Designing a minibinder for a bacterial lipoprotein

How does a small protein grip a surface that mixes charges, polar groups and aromatic rings? This largely helical site on a bacterial lipoprotein poses that problem: covering it displaces water, so buried polar groups need new partners.

The target sequence is: MSTRPPHLFPYHGIRIMNQEEYNQLDYNYAHCAGTNCPKANQCLRHTAYTLLHTNTREYFTVTNPQVITGRQPCPAYDADRKERFAWGISHIYDNVRAADLHRVKQEVMSCFSTSLYYHIKQQRRAITEKEQSCIRSAITDMGYDGNLIEFDRYEEQYPTLMRIARQK

The starting binder is: MKYKGIELSPSQEEMLEAILPVVTGGLNGYSPEQQKELRESAYERIEAAGLDPFELDDFFDDFFELVEEVAKEIANQ

This is the structural model for those sequences.
């Protein structure tokens, strides 16, 4: 009696970094062979390592094998999954009454350092999922519906390609 | 007056002076609550100078790189 799953399920949720994405990695992004690592197939450093066979850099950075040994939790772990980033906050206050605008803006700004808020406003830096949630919560705390706000656009991407460390 | 090769009007100089403690505070690791207090003080200073507090936001948008450069110099002392 066969127990195999049907062949009709395309793409079982496996997402593999392509060569164009690999080429965007910082030259110093640390690769990992994943030796004895139970999470190797979930780690972007290991995915990067497997892509070396298709386009070899003359030099590449590796994790220190005396420290990164496959023990869990791994301090170097970098999840091999994309995050949905947002860009731009030009419409997040659209439903805020003028009398409340200053208070609401101050609450949203408290999700960031003041400088980071303006980098995000100028679209110099993307907005993580955690930061989007903080903005929505700030607006909700001020008496508006934070789930109705819209960011200017969205992008699915690896945090390391956005130059943003993945937050836990 | 000139800052880093950029000519500022007197009102722009007042806005720079008002916002610098906020940016410097962030570089020195002040909490979100501390930074909020500094921002409120900056808006109060601008209002007391007879300027529209919302012009401080426009100033920061227009001169963000200057403000960051000056604040980093202050923080490195």
């Amino acid at each position: 009696m066969s127990t195999r799953p049907p062949h009709l399920f395309p793409y079982h949720g496996i997402r593999i970094m392509n060569q164009e994405e690999y080429n965007q990695l910082d030259y110093n992004y640390a690769h990992c062979a994943g030796t004895n690592c139970p999470k190797a197939n979930q780690c972007l450093r290991h995915t990067a390592y497997t892509l070396l066979h298709t386009n070899t850099r003359e030099y590449f950075t590796v994790t220190n094998p005396q420290v990164i040994t496959g023990r869990q939790p791994c301090p170097a772990y970098d999840a091999d999954r994309k995050e949905r980033f947002a860009w731009g906050i030009s419409h997040i206050y659209d439903n805020v009454r003028a009398a409340d605008l200053h208070r609401v803006k101050q609450e949203v700004m408290s999700c960031f350092s003041t400088s980071l808020y303006y980098h995000i406003k100028q679209q110099r830096r993307a907005i993580t999922e955690k930061e989007q949630s903080c903005i929505r919560s700030a607006i909700t705390d001020m008496g508006y519906d934070g789930n109705l706000i819209e960011f200017d656009r969205y992008e699915e991407q690896y945090p390391t390609l956005m130059r943003i460390a993945r937050q836990k | 007056m000139k800052y880093k090769g950029i000519e500022l009007s007197p009102s722009q100089e007042e806005m720079l002076e008002a916002i610098l403690p906020v940016v410097t505070g962030g570089l020195n690791g002040y909490s979100p609550e501390q930074q909020k207090e500094l921002r409120e003080s900056a808006y109060e200073r601008i209002e007391a100078a007879g300027l529209d507090p919302f012009e401080l936001d426009d100033f920061f948008d227009d001169f963000f790189e200057l403000v960051e450069e000056v604040a980093k110099e202050i923080a490195n002392q």

Binder positions run from 1 to 77, and every residue numbered above 100 belongs to the target. The binder meets the site mainly through its second and third helices. Each round applies changes to the reference, the best design so far, and compares the two. All structures and outcomes here are computed, with no binding measurements behind them.

1. If F60S is adopted, is it worth keeping? No, predicted binding declines sharply. In the binder's third helix, F60 rests against target T114 and Y118. With serine, no reliable bound arrangement emerges, probably because a small polar side chain cannot cover that patch.

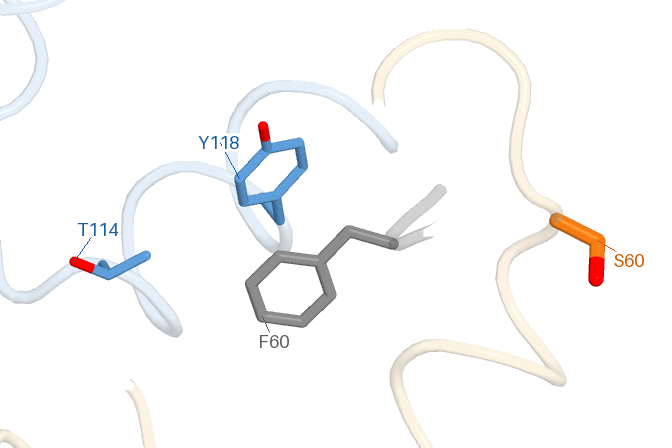
F60S laid onto the reference pose beside target T114 and Y118, with the old side chain gray, the new one orange and target residues blue. Only one of the repeated predictions is pictured each time, with dashes for its possible hydrogen bonds; the text goes by what most predictions agree on, which may be fewer bonds.

2. Would a variant with Y30F and Y43R outcompete the reference? No, it is predicted to lose badly, and its placement is uncertain. Loop residue Y30 has no lasting target contact, while Y43 in helix 2 lies against H102 and Q106. Trading that ring for a positive charge is the likelier cause, though neither change is tested alone.

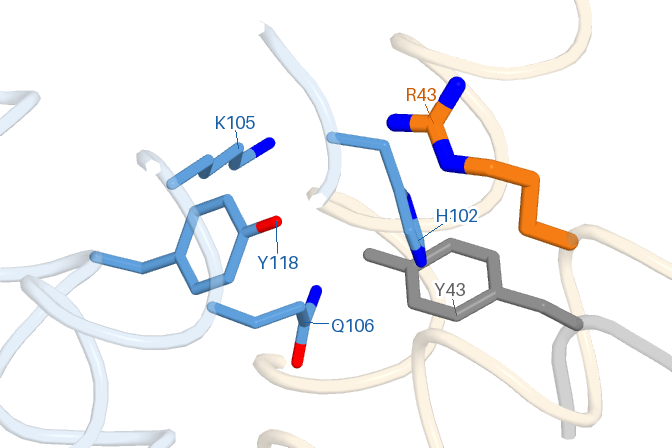
Y43R overlaid on the reference pose, with target H102, K105, Q106 and Y118.

3. Is E68K a help, a hindrance or neither? A large hindrance to predicted binding. E68 in helix 3 hydrogen-bonds to target H119, and the variant has no convincing docked position. Lysine reverses the charge and cannot accept a hydrogen bond, either of which could matter.

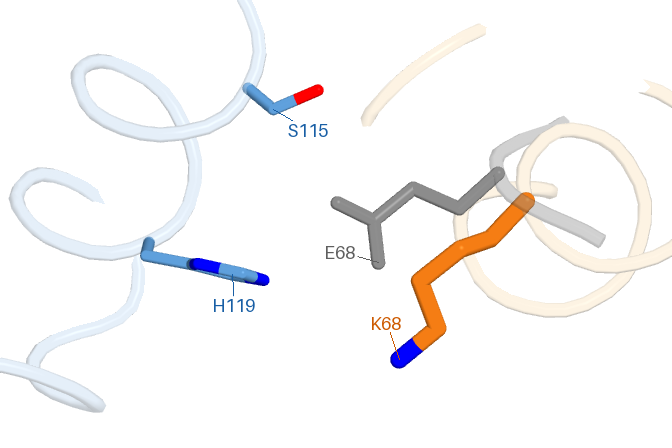
E68K beside target S115 and H119.

4. With E40D and D57P, is binding tightened or loosened? Greatly loosened, the prediction says, with no dependable complex. E40 in helix 2 has no regular target partner, but D57 in helix 3 forms a salt bridge with K105 and a hydrogen bond with Y118. Proline offers neither and may also distort the helix.

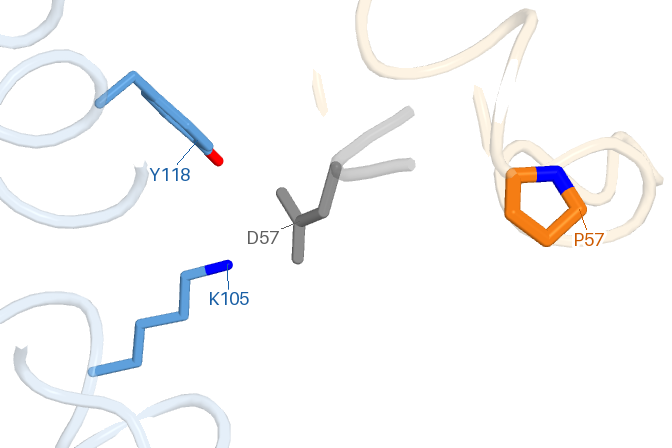
D57P overlaid on the reference pose, with target K105 and Y118.

5. Is D57A worth adopting? No, modelled binding falls steeply and the binder's placement becomes unclear. Alanine suits helices well, so this result points to the loss of aspartate's bonds to target K105 and Y118.

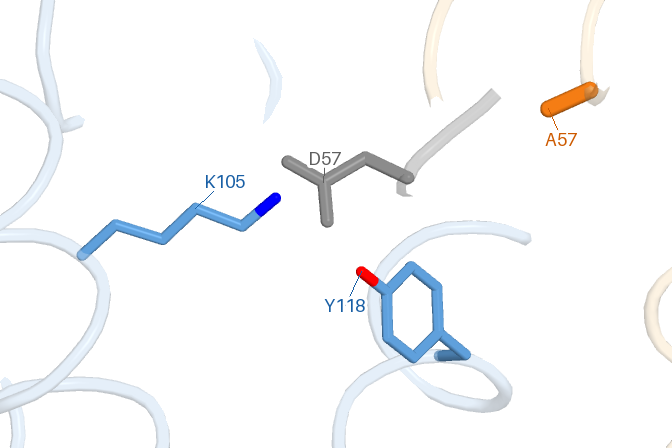
D57A overlaid on the reference pose, with target K105 and Y118.

6. Would the D57R variant beat the reference to the target? No, it is expected to lose by a wide margin, and it settles into no clear position. Arginine removes the acid and puts a positive charge near target K105, plausibly turning attraction into repulsion.

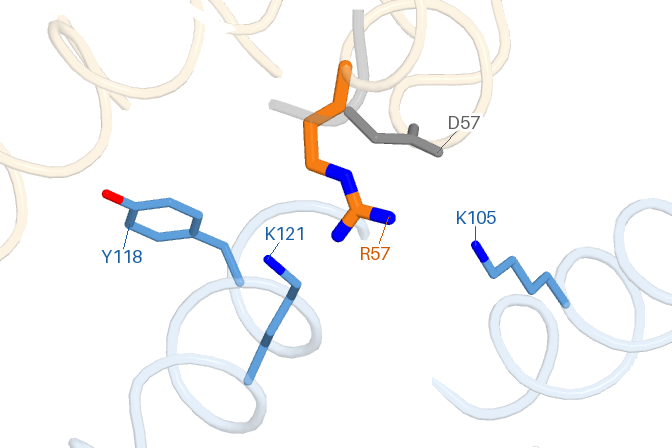
D57R beside target K105, Y118 and K121.

7. What is the verdict on D57L? A severe hindrance in the prediction, again without a trustworthy complex. Leucine branches like aspartate but cannot pair with target K105. Taken together, the substitutions at position 57 suggest that the carboxylate itself matters.

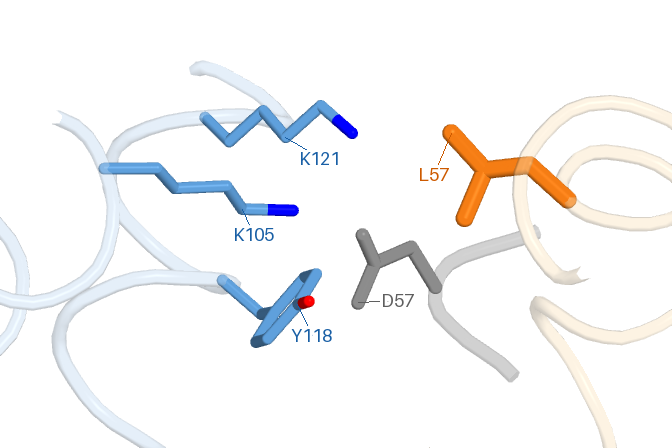
D57L overlaid on the reference pose, with target K105, Y118 and K121.

8. Does K36R tighten or loosen binding? It tightens predicted binding, and this variant becomes the reference. K36 in helix 2 forms a salt bridge with target E107. Arginine keeps the bridge and also leans on Q106, so its longer side chain and broad tip probably add useful contact at the same charge.

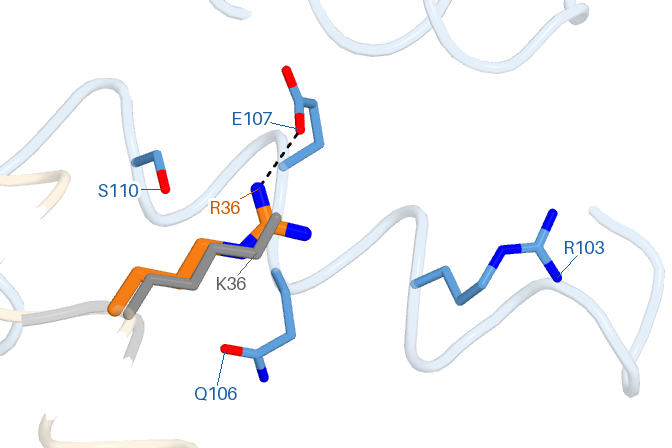
K36R among target R103, Q106, E107 and S110.

9. Are F54D and F60M worth keeping together? Yes, computed binding improves, and both helix 3 changes carry forward. F54 lies against target H102, whereas D54 has no consistent partner. M60 retains the contact with Y118 but gives up T114, and binder P32 leaves F112. These losses do not explain the gain, and neither change can be credited alone.

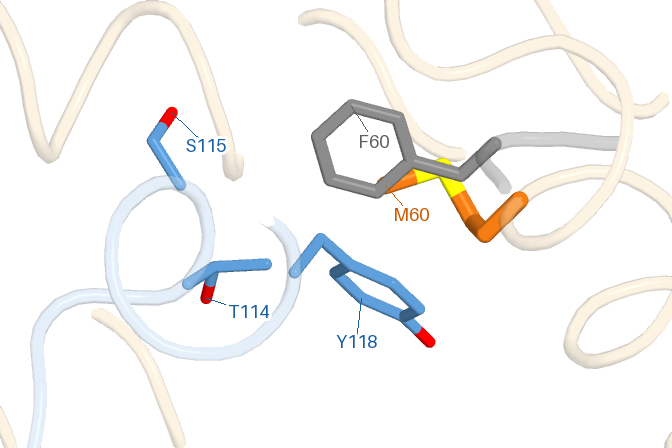
F60M beside target T114, S115 and Y118.

10. Would Q35Y with F64A outcompete the reference? No, the pair is predicted to fall far behind, with no well-defined complex. Q35 in helix 2 touches target S113 and hydrogen-bonds to the backbone and side chain of T114. F64 in helix 3 covers S115, Y118 and H119. Tyrosine may crowd the first site, while alanine may leave the second bare.

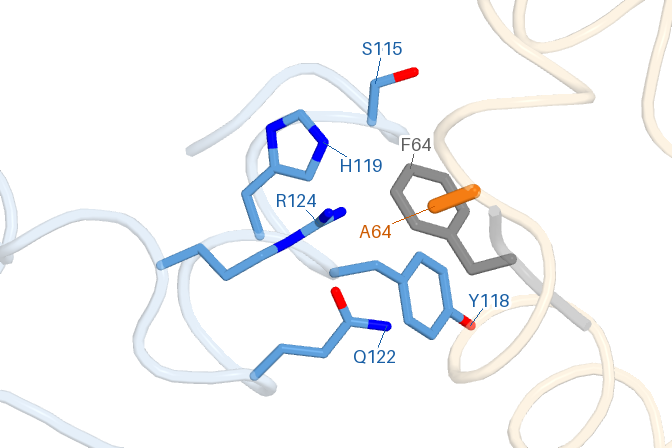
F64A among target S115, Y118, H119, Q122 and R124.

11. Do Y43G and E68D help or hinder? They strongly hinder modelled binding. Glycine loses tyrosine's contacts with target H102 and Q106, including a hydrogen bond to the latter. The shorter D68 loses H119 and only grazes S115, suggesting that reach matters as well as charge. Binder Q35 and R36 also shed contacts, although D57 and D61 gain some.

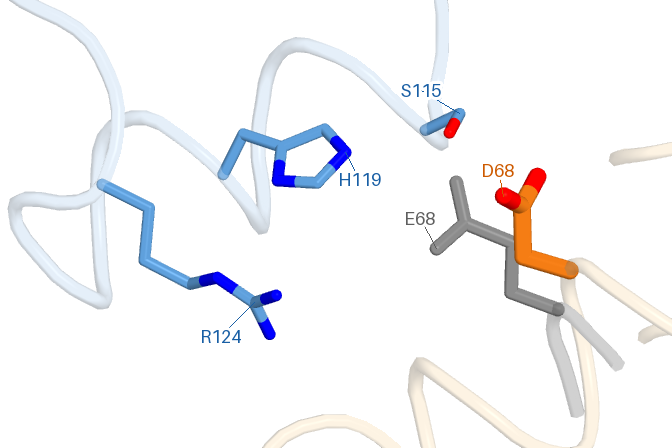
E68D beside target S115, H119 and R124.

12. With V23Q and R39Y, is the grip tighter or looser? Much looser, by prediction, and the binder cannot be placed reliably. V23 in helix 1 only brushes target S115. R39 in helix 2 hydrogen-bonds to Q106, S110 and T114 and rests on M109. Losing that network could hurt, but so could a polar glutamine in place of valine.

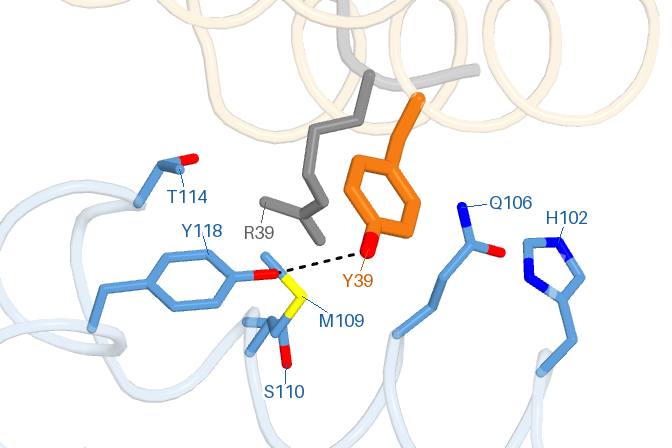
R39Y among target H102, Q106, M109, S110, T114 and Y118.

13. If V22Y and F64H are adopted, should they stay? No, predicted binding drops heavily. In helix 1, Y22 keeps valine's contact with target T114 and adds a hydrogen bond, but binder Q35 loses its hold on S113 and T114. H64 touches Y118 without phenylalanine's reach to S115 and H119. New contacts from R39 and D61 apparently do not compensate.

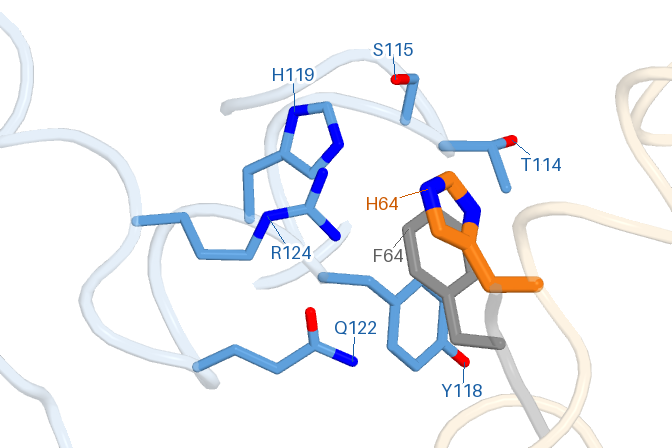
F64H near target residues including S115, Y118 and H119.

14. Could a variant with R39N and Y43S outcompete the reference? No, it is expected to lose heavily. N39 keeps a hydrogen bond to target T114 but loses Q106 and M109, while S43 has no stable target contact. Both side chains seem too short to span the gap from helix 2.

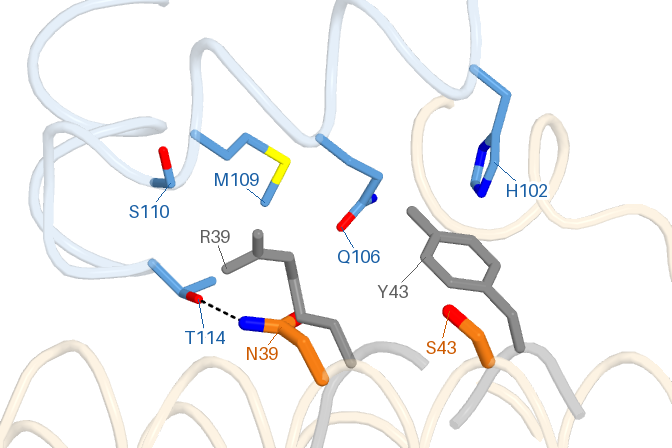
R39N and Y43S with target H102, Q106, M109, S110 and T114.

15. Are Q35E and D54H a help, a hindrance or neither? A help to predicted binding, and both enter the reference. E35 makes the same contacts with target S113 and T114 as glutamine, while H54 skims L101 where aspartate has no steady partner. A charged acceptor may strengthen the hydrogen bonds to T114, but the two contributions are not separated.

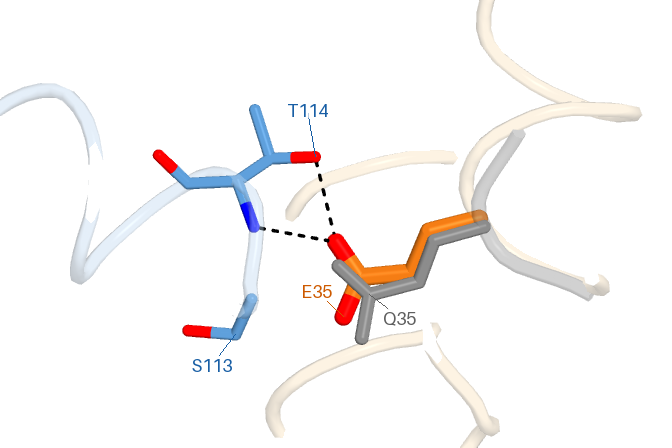
Q35E beside target S113 and T114.

16. Do D61T and E68A tighten or loosen binding? They loosen it greatly in the model, leaving no credible bound arrangement. In the reference, D61 forms a salt bridge with target K121 and E68 hydrogen-bonds to H119. Removing both acids probably deprives helix 3 of polar anchors.

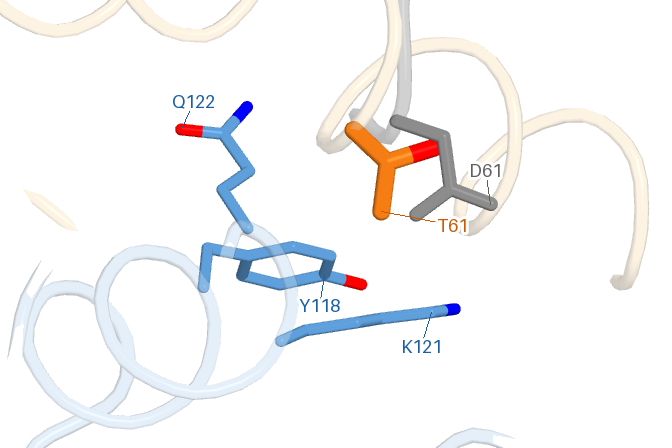
D61T overlaid on the reference pose, with target Y118, K121 and Q122.

17. Are E35Q and R36K worth adopting? No, computed binding declines. Both restore starting residues. The hydrogen bonds to target T114 and the salt bridge with E107 survive, but Q35 no longer touches S113 and K36 does not touch Q106. This agrees with the advantage of arginine in round 8.

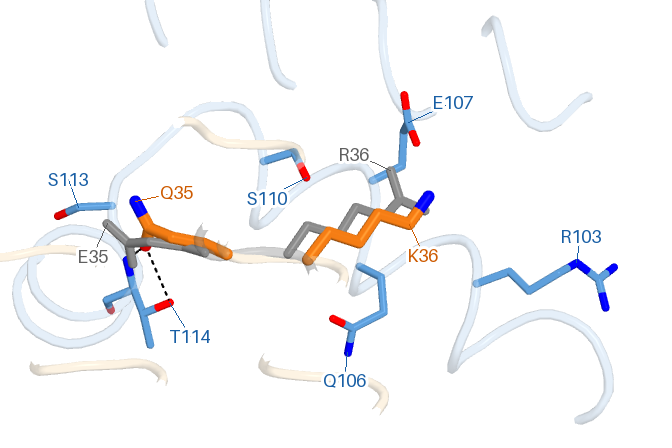
E35Q and R36K near target residues including Q106, E107, S113 and T114.

18. Would R39Y with Y43F outcompete the reference? No, it is predicted to lose. Y39 lies against target Q106 and M109 and hydrogen-bonds to Y118, but lacks arginine's bonds to Q106 and T114. F43 keeps H102 but has no hydroxyl for Q106. The lost hydrogen bonds plausibly outweigh the additions, including new contacts from binder P32 and E40.

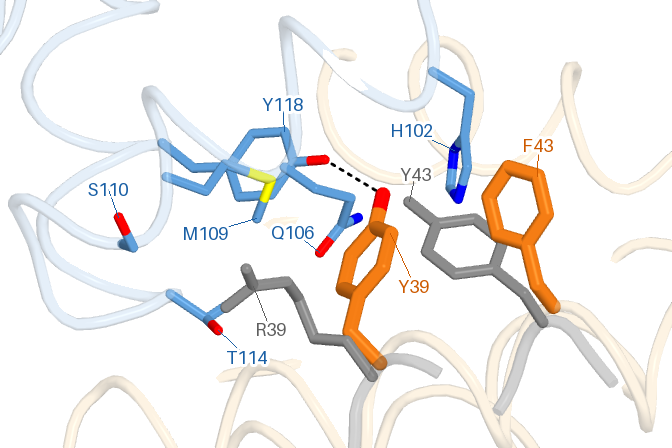
R39Y and Y43F with target H102, Q106, M109, S110, T114 and Y118.

The best design overall is the reference from round 15, which is predicted to bind far better than the start and differs from it by Q35E, K36R, F54H and F60M.

Its sequence is: MKYKGIELSPSQEEMLEAILPVVTGGLNGYSPEQERELRESAYERIEAAGLDPHELDDFMDDFFELVEEVAKEIANQ

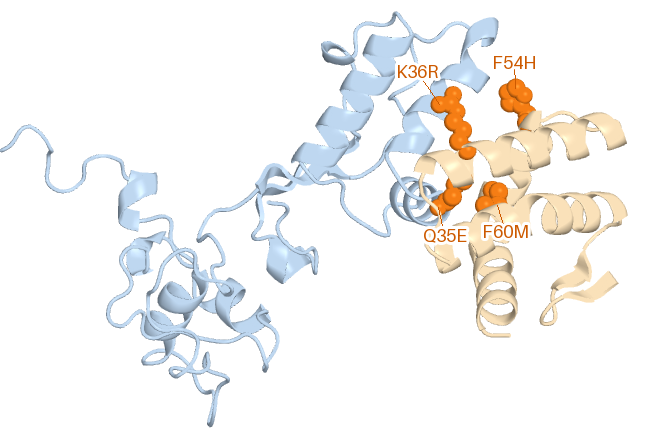
The whole final complex, with the target pale blue, the binder pale orange and side chains that differ from the start as orange spheres.

What, then, does this target want? On binder helix 2, the predictions favor long side chains that hydrogen-bond: an acceptor such as glutamate at 35 for target T114, arginine at 36 for E107 and Q106, arginine at 39 for Q106 and T114, and tyrosine at 43 for H102 and Q106.

On helix 3, they favor a hydrophobic patch bordered by acids. Methionine or phenylalanine at 60 and phenylalanine at 64 cover target Y118 and its neighbors, while D57 pairs with K105, D61 with K121 and E68 with H119. E65 also pairs with R124, though no round tests it.

The clearest evidence comes from single changes, at 36, 57, 60 and 68. The predictions argue against removing the acid at 57, reversing the charge at 68 or placing a small polar residue at 60. Paired changes suggest, less directly, that the side chains at 39, 43 and 64 should not be shortened.